A seminar on one antibody and the bacterial surface it covers

The surface in question is a shallow patch on a small bacterial protein, the YlxR domain-containing protein. One side of the patch is helical, offering an aromatic ring, small residues and several acidic and polar groups. The other side is made of strands and loops, where acidic and basic residues sit close together. The binder was an antibody Fv: its heavy chain reached across both sides, while its light chain stayed mainly on the helical side.

Target sequence: MAEVTNKSRPRHVPQRTCVACRRTTVKRDLVRIVRTPEGTVEIDASGKKSGRGAYLCRAQQCWQSALKKERLDYALKTKLTPAEKEALLQYAHSLPAQSEEG
Starting antibody, heavy and light chains: VH: QVQLVQSGAEVKKPGSSVKVSCKASGGNFNSYFISWVRQAPGQGLEWMGRILAAYGTINYAQKFQGRVTITADKSTSTAYMELSSLRSEDTAVYYCARSPVSTVKSYNALDYWGQGTLVTVSS VL: DIQMTQSPSSVSASVGDRVTITCRASQGISKFLAWYQQTPGKAPKLLIYAASSLQSGVPSRFSGSGSGTDFTLTISSLQPEDFATYYCQQSYYSSWTFGPGTKVDIK

Structure prediction before any mutation:
């Protein structure tokens, strides 16, 4: 256990799973969406916001799928408002149509 | 205090390139888009593109695709816009402006603007 | 590939007048519409975001309305400092687009 966590290794990089496509990859390759303690749902690009988080690939298709199938609602344990869904779909317009790994 | 401070005015010859900088202070550089917007003398505003440095996400206006390169350096909180193959029609003031990533509250509005950088292209 | 139009392109008005400027998007943009004011030699200033929300520090004589494709900026009683050019801008799609501007001049 101890020698797994120490010095001679590649840097440990946290992994997370996309709630849409279920791909697991390094956390920095995913976008974090958070339900804040105030109950609002928003993108957390800083990675520092308090609240329950969920992750999506940087690909429009994952965002469309997650919102259509309510996977974000389930992961965040909330019901997204129409305004929140629209804002998340709008953010996805800034992303590639699909990820490099497809 | 949120500030966007741009590099100084430039005079360029046709066919050359220009690179304008935009240094952000007074906020978390990873929490907003930086957009580039230009305005030729007596003309309207043209959005050129934007970057989200946190994720390296870049989008360009179709008109500038292939000629504009937008980059950012997170360590200095500075965004850059480079325009190549300059023509006299590229004479304009170039602005940087920011919008928060969280669209639920801001709807991507450009809430803070740099002072502008005059680029003059003349033979 | 969103086209934004504004009407009128210019208007001559007097202090105290009600001025209405319209903005149209070629496709639906929901409420992702902002209005900016620009005086000569200065950077644009955000007035209205989310189609109808007043930016902090902006006087209440400015109001915005609309959703989808048709939007309006209204100045209820024009003041001397309001003589400027006004731009709408969509921020819904991957490429953001300004309207061509409306110049409000003193009559």
């Amino acid at each position: 256990m101890a020698e797994v966590t120490n010095k001679s290794r590649p840097r440990h990089v946290p992994q997370r799973t996309c709630v849409a496509c279920r791909r697991t990859t390094v956390k920095r390759d995913l976008v974090r969406i958070v339900r804040t303690p105030e109950g609002t749902v928003e993108i957390d690009a800083s990675g520092k916001k308090s609240g329950r988080g969920a992750y999506l690939c940087r690909a429009q298709q994952c965002w469309q799928s997650a919102l259509k199938k309510e996977r974000l609602d389930y992961a965040l344990k909330t019901k997204l408002t129409p305004a929140e869904k629209e804002a998340l779909l709008q953010y996805a317009h800034s992303l590639p149509a699909q990820s490099e790994e497809g | 205090q949120v500030q966007l401070v741009q590099s100084g005015a430039e005079v360029k010859k046709p066919g050359s390139s220009v690179k304008v900088s935009c240094k952000a202070s007074g906020g978390n550089f990873n929490s907003y888009f930086i957009s580039w917007v230009r305005q030729a003398p007596g003309q309207g505003l043209e959005w050129m593109g934007r970057i989200l440095a946190a994720y390296g996400t870049i989008n360009y206006a179709q008109k500038f695709q292939g000629r504009v390169t937008i980059t950012a350096d997170k360590s200095t909180s500075t965004a850059y816009m480079e325009l190549s193959s300059l023509r006299s029609e590229d004479t304009a003031v170039y602005y940087c402006a920011r919008s928060p990533v969280s669209t639920v509250k801001s709807y991507n509005a450009l809430d803070y603007w740099g002072q502008g950088t005059l680029v003059t292209v003349s033979s | 590939d969103i086209q934004m139009t504004q009407s009128p392109s210019s208007v001559s008005a007097s202090v105290g007048d009600r001025v209405t400027i319209t903005c149209r998007a070629s496709q639906g943009i929901s409420k992702f519409l902002a209005w900016y004011q620009q005086t000569p030699g200065k950077a644009p200033k955000l007035l209205i975001y989310a189609a109808s929300s007043l930016q902090s520090g902006v006087p209440s004589r400015f109001s915005g309305s609309g959703s989808g494709t048709d939007f309006t900026l209204t100045i209820s009683s024009l003041q001397p400092e309001d003589f400027a050019t006004y731009y709408c801008q969509q921020s819904y799609y991957s490429s953001w687009t300004f309207g061509p501007g409306t110049k409000v001049d003193i009559k």

Numbering ran sequentially along each chain, not by an antibody scheme. Every structure and every outcome described here was computed, not measured, so laboratory experiments might well tell a different story.

In the starting pose, heavy Phe33, Leu52 and Val101 all rested against target Tyr91. Heavy Tyr55 covered the strand and loop side, and light Phe32, Ser91 and Tyr92 gathered around target Gln90. This design was the first current lead.

The first mutant carried three swaps: heavy Y55W, heavy N108I and light Y92Q. Heavy Tyr55 had lain against target Val31, Ala45 and Arg58, with its backbone hydrogen-bonded to Arg58. Heavy Asn108 had hydrogen-bonded to target Gln90, and light Tyr92 had lain against Gln90 and His93, with backbone hydrogen bonds to both. Computed binding went down sharply, and the current lead stayed in place. The model no longer settled on a trustworthy placement, so there were no new contacts to read, and the blame could not be divided among the three.

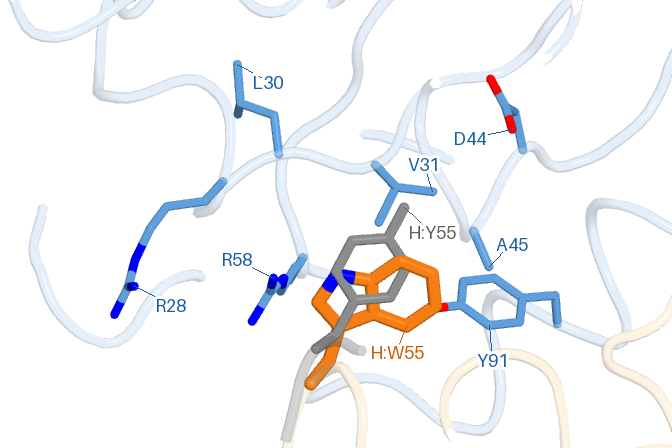
Heavy Y55W near target Val31, Ala45, Arg58 and Tyr91, with the old side chain in gray, the new one in orange and the target's residues in blue. Each close-up shows one of several predicted models, with close polar atoms joined by dashes; the discussion ignores those that don't recur across predictions.

Next came heavy N30D with heavy T57I. Asn30 had only grazed target Ala45, and Thr57 had sat against target Ser94. The pair was predicted to be harmless, with binding about level, and the current lead was kept. Asp30 now touched target Ser46, while Ile57 held Ser94 and added Leu95. The extra greasy contact probably counted for little.

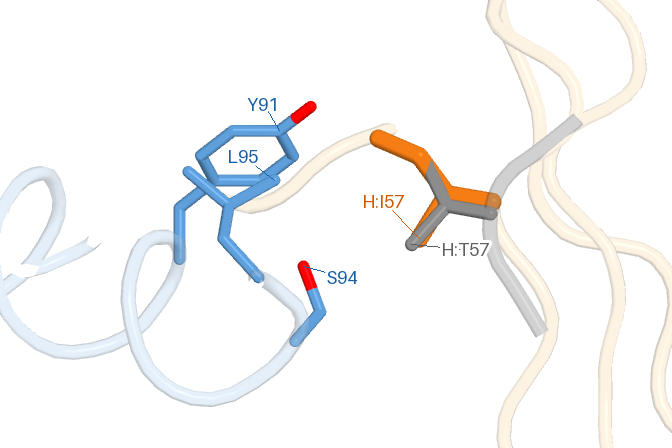
Heavy T57I beside target Tyr91, Ser94 and Leu95.

Another triple mutant followed: heavy Y55N, heavy T57V and heavy S102Y. Tyr55 and Thr57 had the contacts already described, and Ser102 had lightly touched target Glu42. The calculation strongly disfavored this mutant, and the current lead did not change. Again the pose was lost. Asn55 was much smaller than tyrosine and had no ring to cover the same surface, which may have contributed, but the three swaps came together.

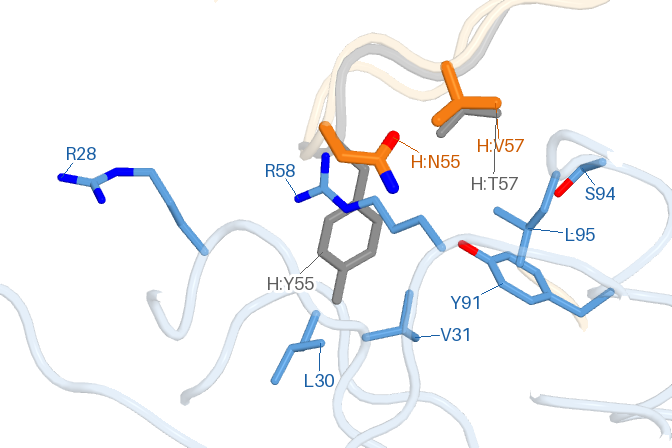
Heavy Y55N and T57V laid onto the earlier design's pose, near target Val31, Arg58, Tyr91 and Ser94.

The next mutant combined heavy L52P, heavy T103L and light Y92L. Leu52 had rested on target Tyr91, the Thr103 side chain had hydrogen-bonded to the backbone of target Ala87, and light Tyr92 had covered Gln90 and His93. These swaps together were predicted to diminish binding by a large margin, so the current lead stood. No dependable pose emerged. Proline restricts the backbone and may have disturbed its loop, though nothing here separated it from its two companions.

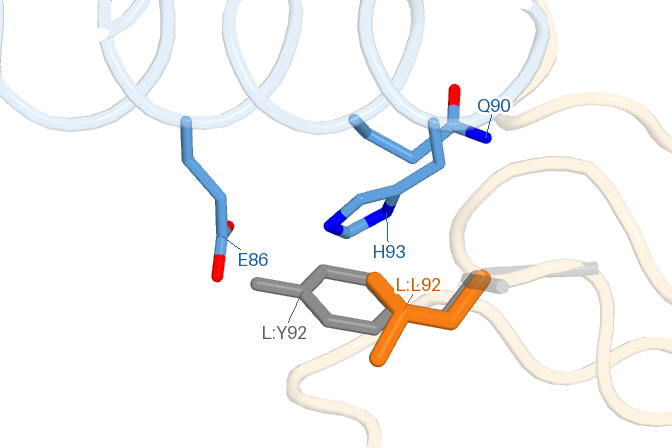
Light Y92L laid onto the earlier design's pose, beside target Glu86, Gln90 and His93.

Then a single swap, light S91H. Ser91 had made a backbone hydrogen bond to target Gln90. Computed binding held roughly steady, and the current lead was retained. His91 kept that same bond, which would fit a position where the side chain mattered little. Elsewhere, heavy Thr103 lost its hydrogen bond to Ala87, with no clear predicted cost.

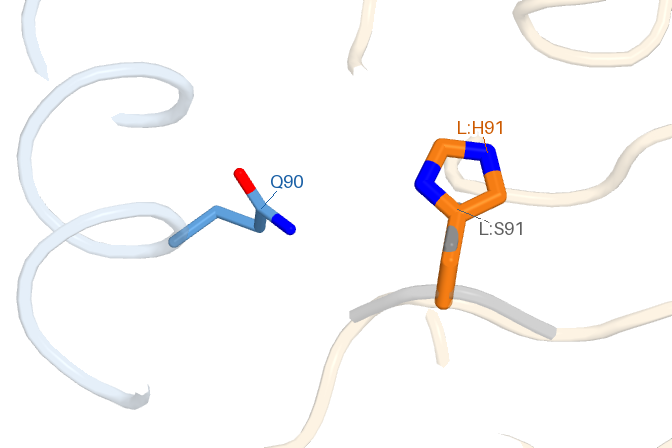
Light S91H beside target Gln90.

Heavy R50I and heavy T103A were tried together. Arg50 had made only slight contact with target Ser94, and Thr103 had held the backbone of Ala87. This mutant was expected to hurt binding, and the current lead remained. Ile50 still just grazed Ser94, Ala103 had no lasting contact, and the whole pose moved: heavy Tyr55 left Arg58 for Ile43 and Tyr91. Alanine's side chain cannot hydrogen-bond, but the S91H mutant had lost the same bond without clear harm, so the cause stayed open.

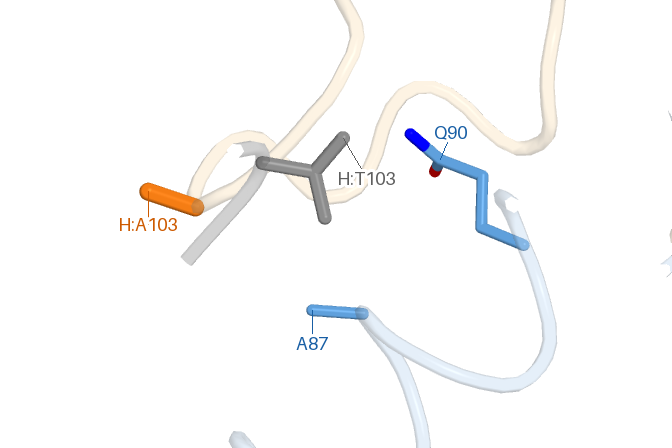
Heavy T103A near target Ala87 and Gln90.

Heavy S102I came alone. Ser102 had been a small polar residue at the edge of target Glu42. The swap was predicted to be very harmful, and the current lead held its place. The model could not place the antibody with any confidence. A likely reason was that a bulkier, greasy side chain suited the surroundings of an acidic residue poorly.

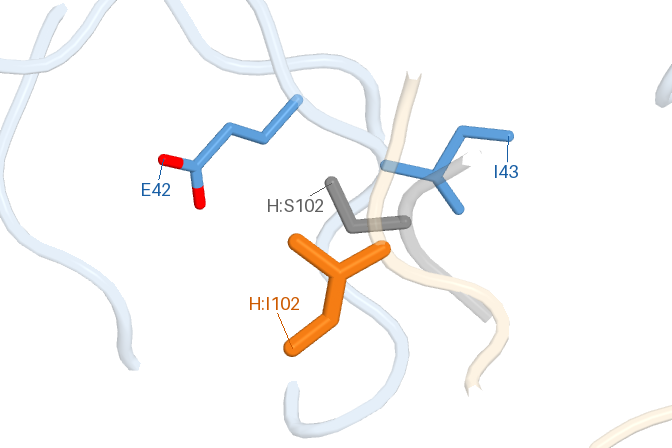
Heavy S102I near target Glu42 and Ile43.

Heavy S31E was also a single swap. Ser31 had made little more than passing contact with target Ser46. Computed binding went up, and this mutant became the current lead. Glu31 formed a salt bridge with target Lys49, hydrogen-bonded to Ser46 and its backbone, and lay against Ala45 and Ser46. It also sat near Asp44, which carries the same charge. Attraction to the lysine presumably outweighed that repulsion.

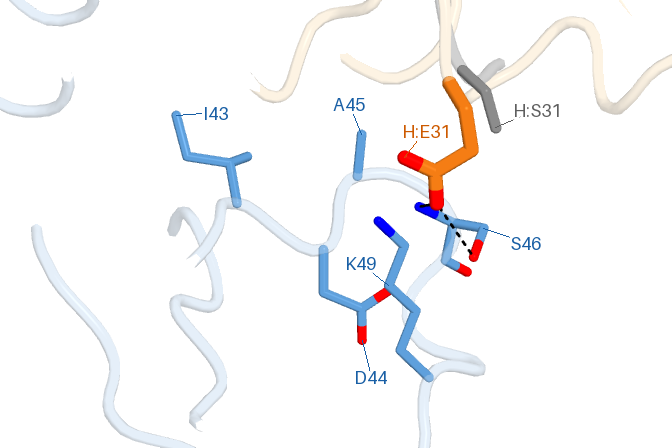
Heavy S31E among target Asp44, Ala45, Ser46 and Lys49.

On that new background, heavy T103F was joined to light F32W. Thr103 had again been hydrogen-bonded to the backbone of Ala87, and light Phe32 had lain against target Glu86 and Gln90. The calculation disfavored the pair, leaving the current lead unchanged. Phe103 spread over target Glu42, Glu84, Ala87 and Leu88, while Trp32 moved to Ala83 and Ala87. A large greasy ring beside two acidic residues may have been a poor match.

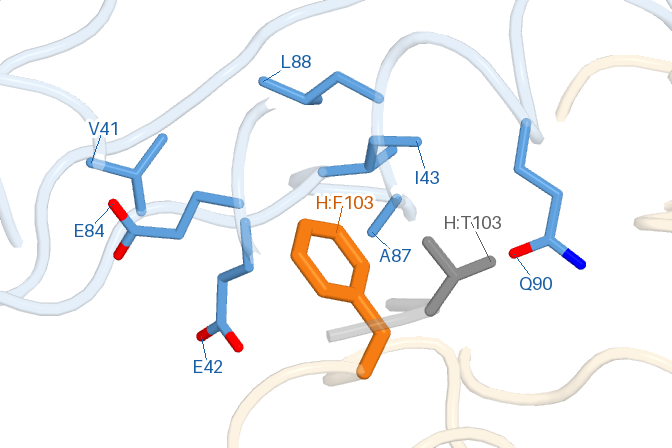
Heavy T103F near target Glu42, Glu84, Ala87 and Leu88.

Light F32W was then tested by itself, from the same lead and the same Phe32 contacts. It was predicted to be harmless, neither clearly better nor worse, and was not carried forward. Trp32 kept Glu86 and Gln90, reached Ala87 and gained a hydrogen bond to Glu86. Heavy Glu31 lost its salt bridge in this pose, which may have offset the gain. The comparison also pointed to T103F as the likely source of the previous mutant's loss, at least in that pairing.

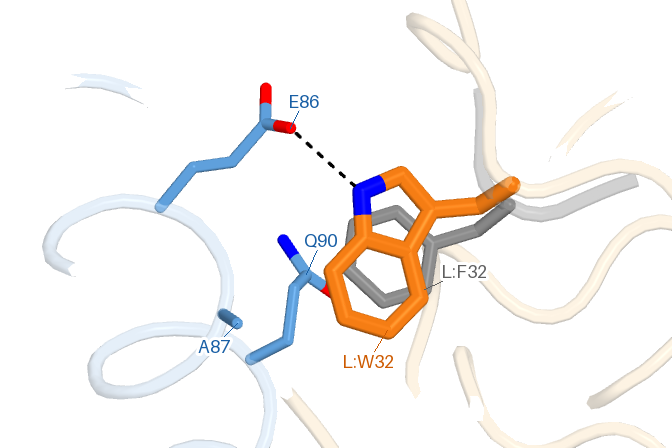
Light F32W beside target Glu86, Ala87 and Gln90.

Heavy R50E and heavy V101I formed the next mutant. Arg50 had only skimmed Ser94, and Val101 had sat against target Ile43 and Tyr91. Together they were expected to hurt binding badly, and the current lead stayed. No reliable pose remained. Reversing the charge at position 50 was the more drastic chemical change, but neither swap was tested alone.

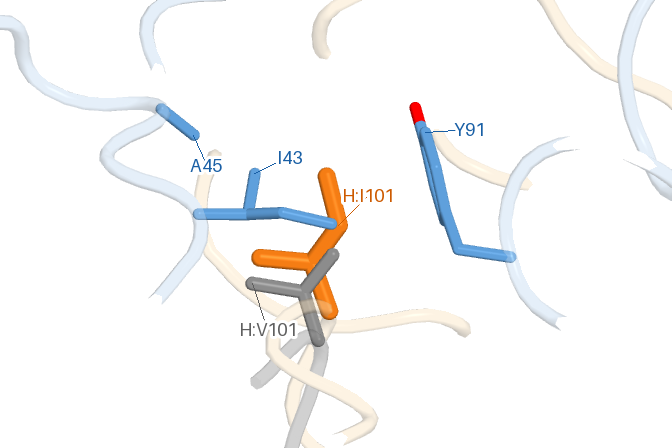
Heavy V101I near target Ile43, Ala45 and Tyr91.

Heavy N28T was a single, modest swap at a residue that had hardly met target Ser46. Computed binding was essentially unchanged, so the current lead was kept. Thr28 met Ser46 just as lightly, as might be expected of one small polar residue replacing another at the rim.

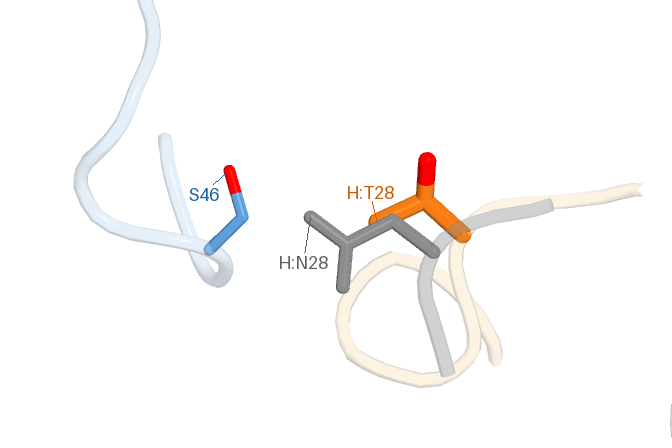
Heavy N28T near target Ser46.

Heavy N30D returned, this time with heavy F33W. Asn30 had been resting on Ser46, and Phe33 on Tyr91. The pair was predicted to boost binding, and the mutant took over as the current lead. Asp30 stayed on Ser46, while Trp33 covered both Tyr91 and Ser94. The larger aromatic surface was a plausible reason, although the two swaps were not separated.

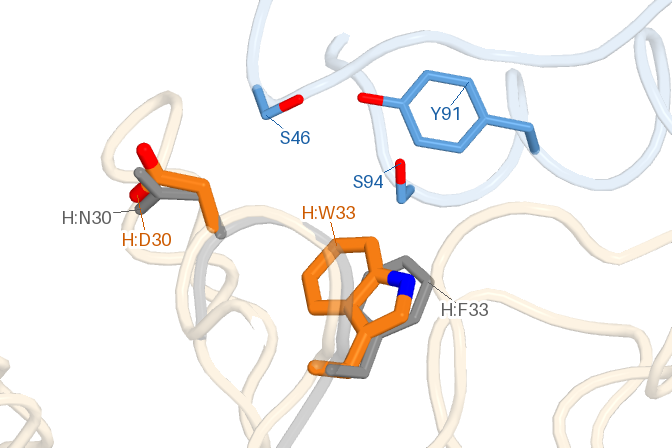
Heavy F33W and N30D near target Ser46, Tyr91 and Ser94.

The following mutant joined heavy S102N, light F32W and light Y93G. Ser102 had lightly touched Glu42, Ile43 and Lys49, Phe32 had lain on Glu86 and Gln90, and Tyr93 had merely skirted Gln90 and His93. The trio was favored by the calculation and became the current lead. Asn102 now sat against Glu42 and Ile43, its side chain hydrogen-bonded to the backbone of Ile43. Trp32 bonded to Glu86, and Gly93 made a backbone hydrogen bond to Gln90. Since F32W alone had been neutral earlier, the gain probably needed one or both partners.

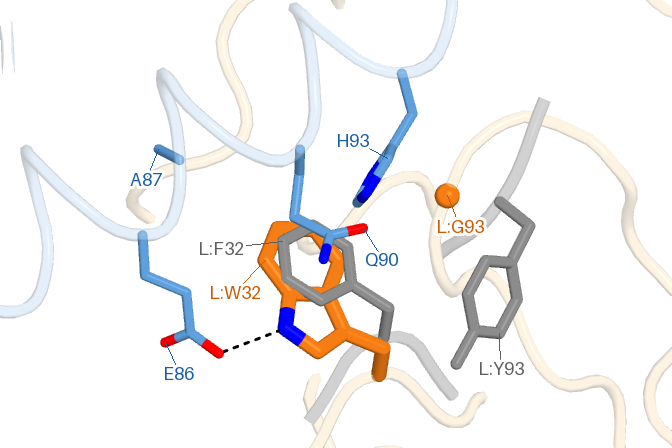
Light F32W and Y93G near target Glu86, Ala87, Gln90 and His93.

Heavy T57D came with heavy N59H. Thr57 had rested on Ser94, and Asn59 had touched Ser94 while its side chain hydrogen-bonded to that residue's backbone. Computed binding went down, and the current lead was unchanged. Asp57 gained a salt bridge with Arg58 but left Ser94, and His59 kept both of its predecessor's contacts. Heavy Leu52 also lost Tyr91. The new charge pair evidently did not make up for the rest, though the contacts did not show why.

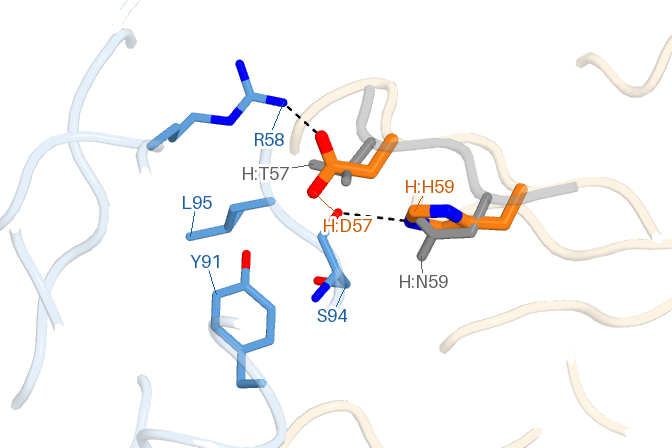
Heavy T57D and N59H near target Arg58, Tyr91 and Ser94.

Heavy N28G, heavy W33F and light Y92L were combined next. Asn28 had skimmed Ser46, Trp33 had covered Tyr91 and Ser94, and light Tyr92 had lain on Gln90. The mutant was predicted to diminish binding, and the current lead survived. Gly28 lost its slight contact, while Phe33 and Leu92 kept the same partners as before. Less aromatic surface at positions 33 and 92 may have played a part, but the share of each was unknown.

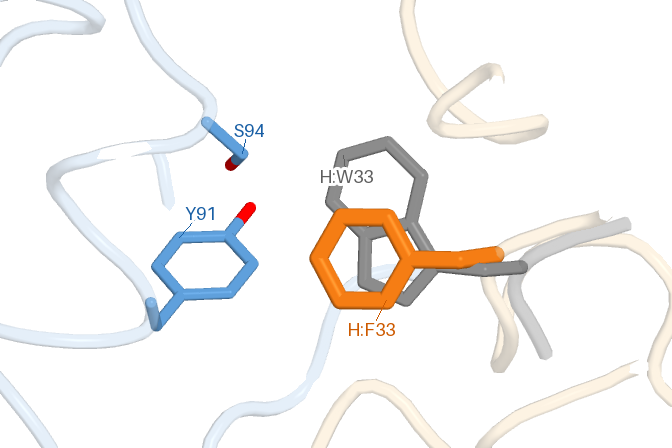
Heavy W33F beside target Tyr91 and Ser94.

Another triple mutant brought heavy R50P, heavy T57G and light Y92W. Arg50 had just reached Ser94, Thr57 had rested on it, and Tyr92 had covered Gln90. These swaps were jointly predicted to be harmful, and the current lead was retained. Trp92 gained contacts with Glu86, Leu89 and His93, yet Pro50 and Gly57 touched nothing steadily. Glycine has no side chain to replace threonine's contact, which may explain part of the loss.

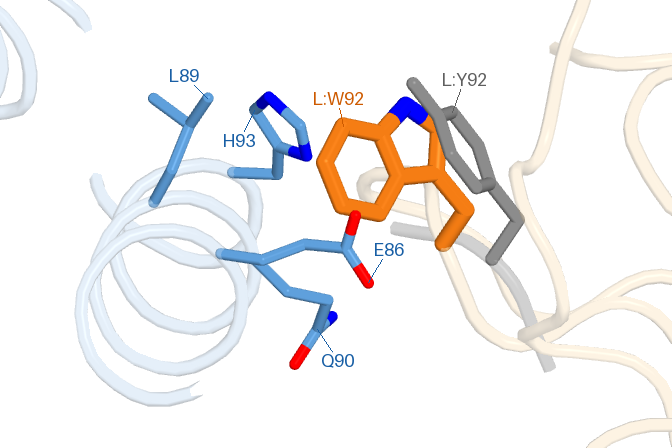
Light Y92W near target Glu86, Leu89, Gln90 and His93.

Heavy D30A was paired with light S30G. Asp30 had rested on Ser46, and light Ser30 had scarcely met Glu86. The result was a near tie, and the current lead was not replaced. Ala30 still touched Ser46, whereas Gly30 touched nothing lasting. The charge at heavy position 30 therefore seemed to matter little here.

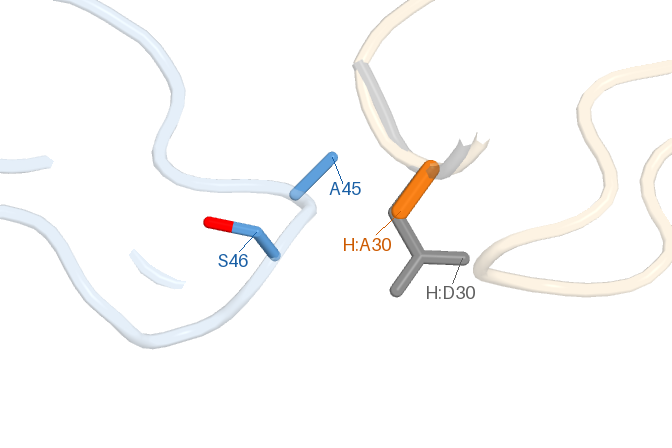
Heavy D30A near target Ala45 and Ser46.

The overall best was thus the mutant that added S102N, F32W and Y93G to a lead already carrying S31E, N30D and F33W. Its computed binding was far better than that of the starting design.

Best design, heavy and light chains: VH: QVQLVQSGAEVKKPGSSVKVSCKASGGNFDEYWISWVRQAPGQGLEWMGRILAAYGTINYAQKFQGRVTITADKSTSTAYMELSSLRSEDTAVYYCARSPVNTVKSYNALDYWGQGTLVTVSS VL: DIQMTQSPSSVSASVGDRVTITCRASQGISKWLAWYQQTPGKAPKLLIYAASSLQSGVPSRFSGSGSGTDFTLTISSLQPEDFATYYCQQSYGSSWTFGPGTKVDIK

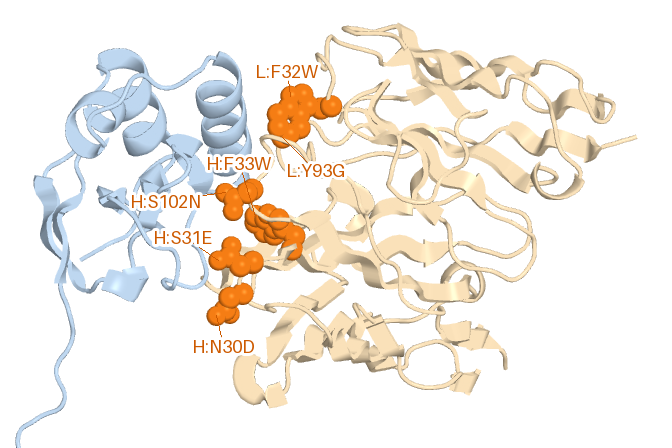
The whole final complex, with the target in pale blue, the binder in pale orange and the side chains that differ from the start as orange spheres.

What, then, did this target want from a binder? On the loop side, the predictions favored an acidic residue at heavy position 31, facing Lys49 and Ser46; that swap was tested alone. On the helix, they favored a broad aromatic at heavy 33 over Tyr91 and Ser94, though tryptophan never arrived or left by itself.

Heavy 102 called for something small and polar beside Glu42 and Ile43. Isoleucine alone was strongly disfavored, while asparagine belonged to a winning trio. Heavy 103 was best left as threonine: phenylalanine looked costly, and the alanine and leucine versions sat in losing groups. At heavy 57, isoleucine was tolerated, but aspartate, glycine and valine all appeared in losing mixtures.

Tyrosine at heavy 55 and light 92, and arginine at heavy 50, were prudent to keep, since every mutant that changed them lost ground, always in company. An aromatic suited light 32, with phenylalanine and tryptophan about equal when compared directly. Glycine at light 93 came with a gain that it shared. Heavy 28, heavy 30 and light 91 looked forgiving, and so were poor places to expect much improvement.

In short, the predictions favored matching charge at Lys49, aromatic cover over Tyr91 and compact polarity near Glu42, and they warned against greasy bulk beside the acidic residues.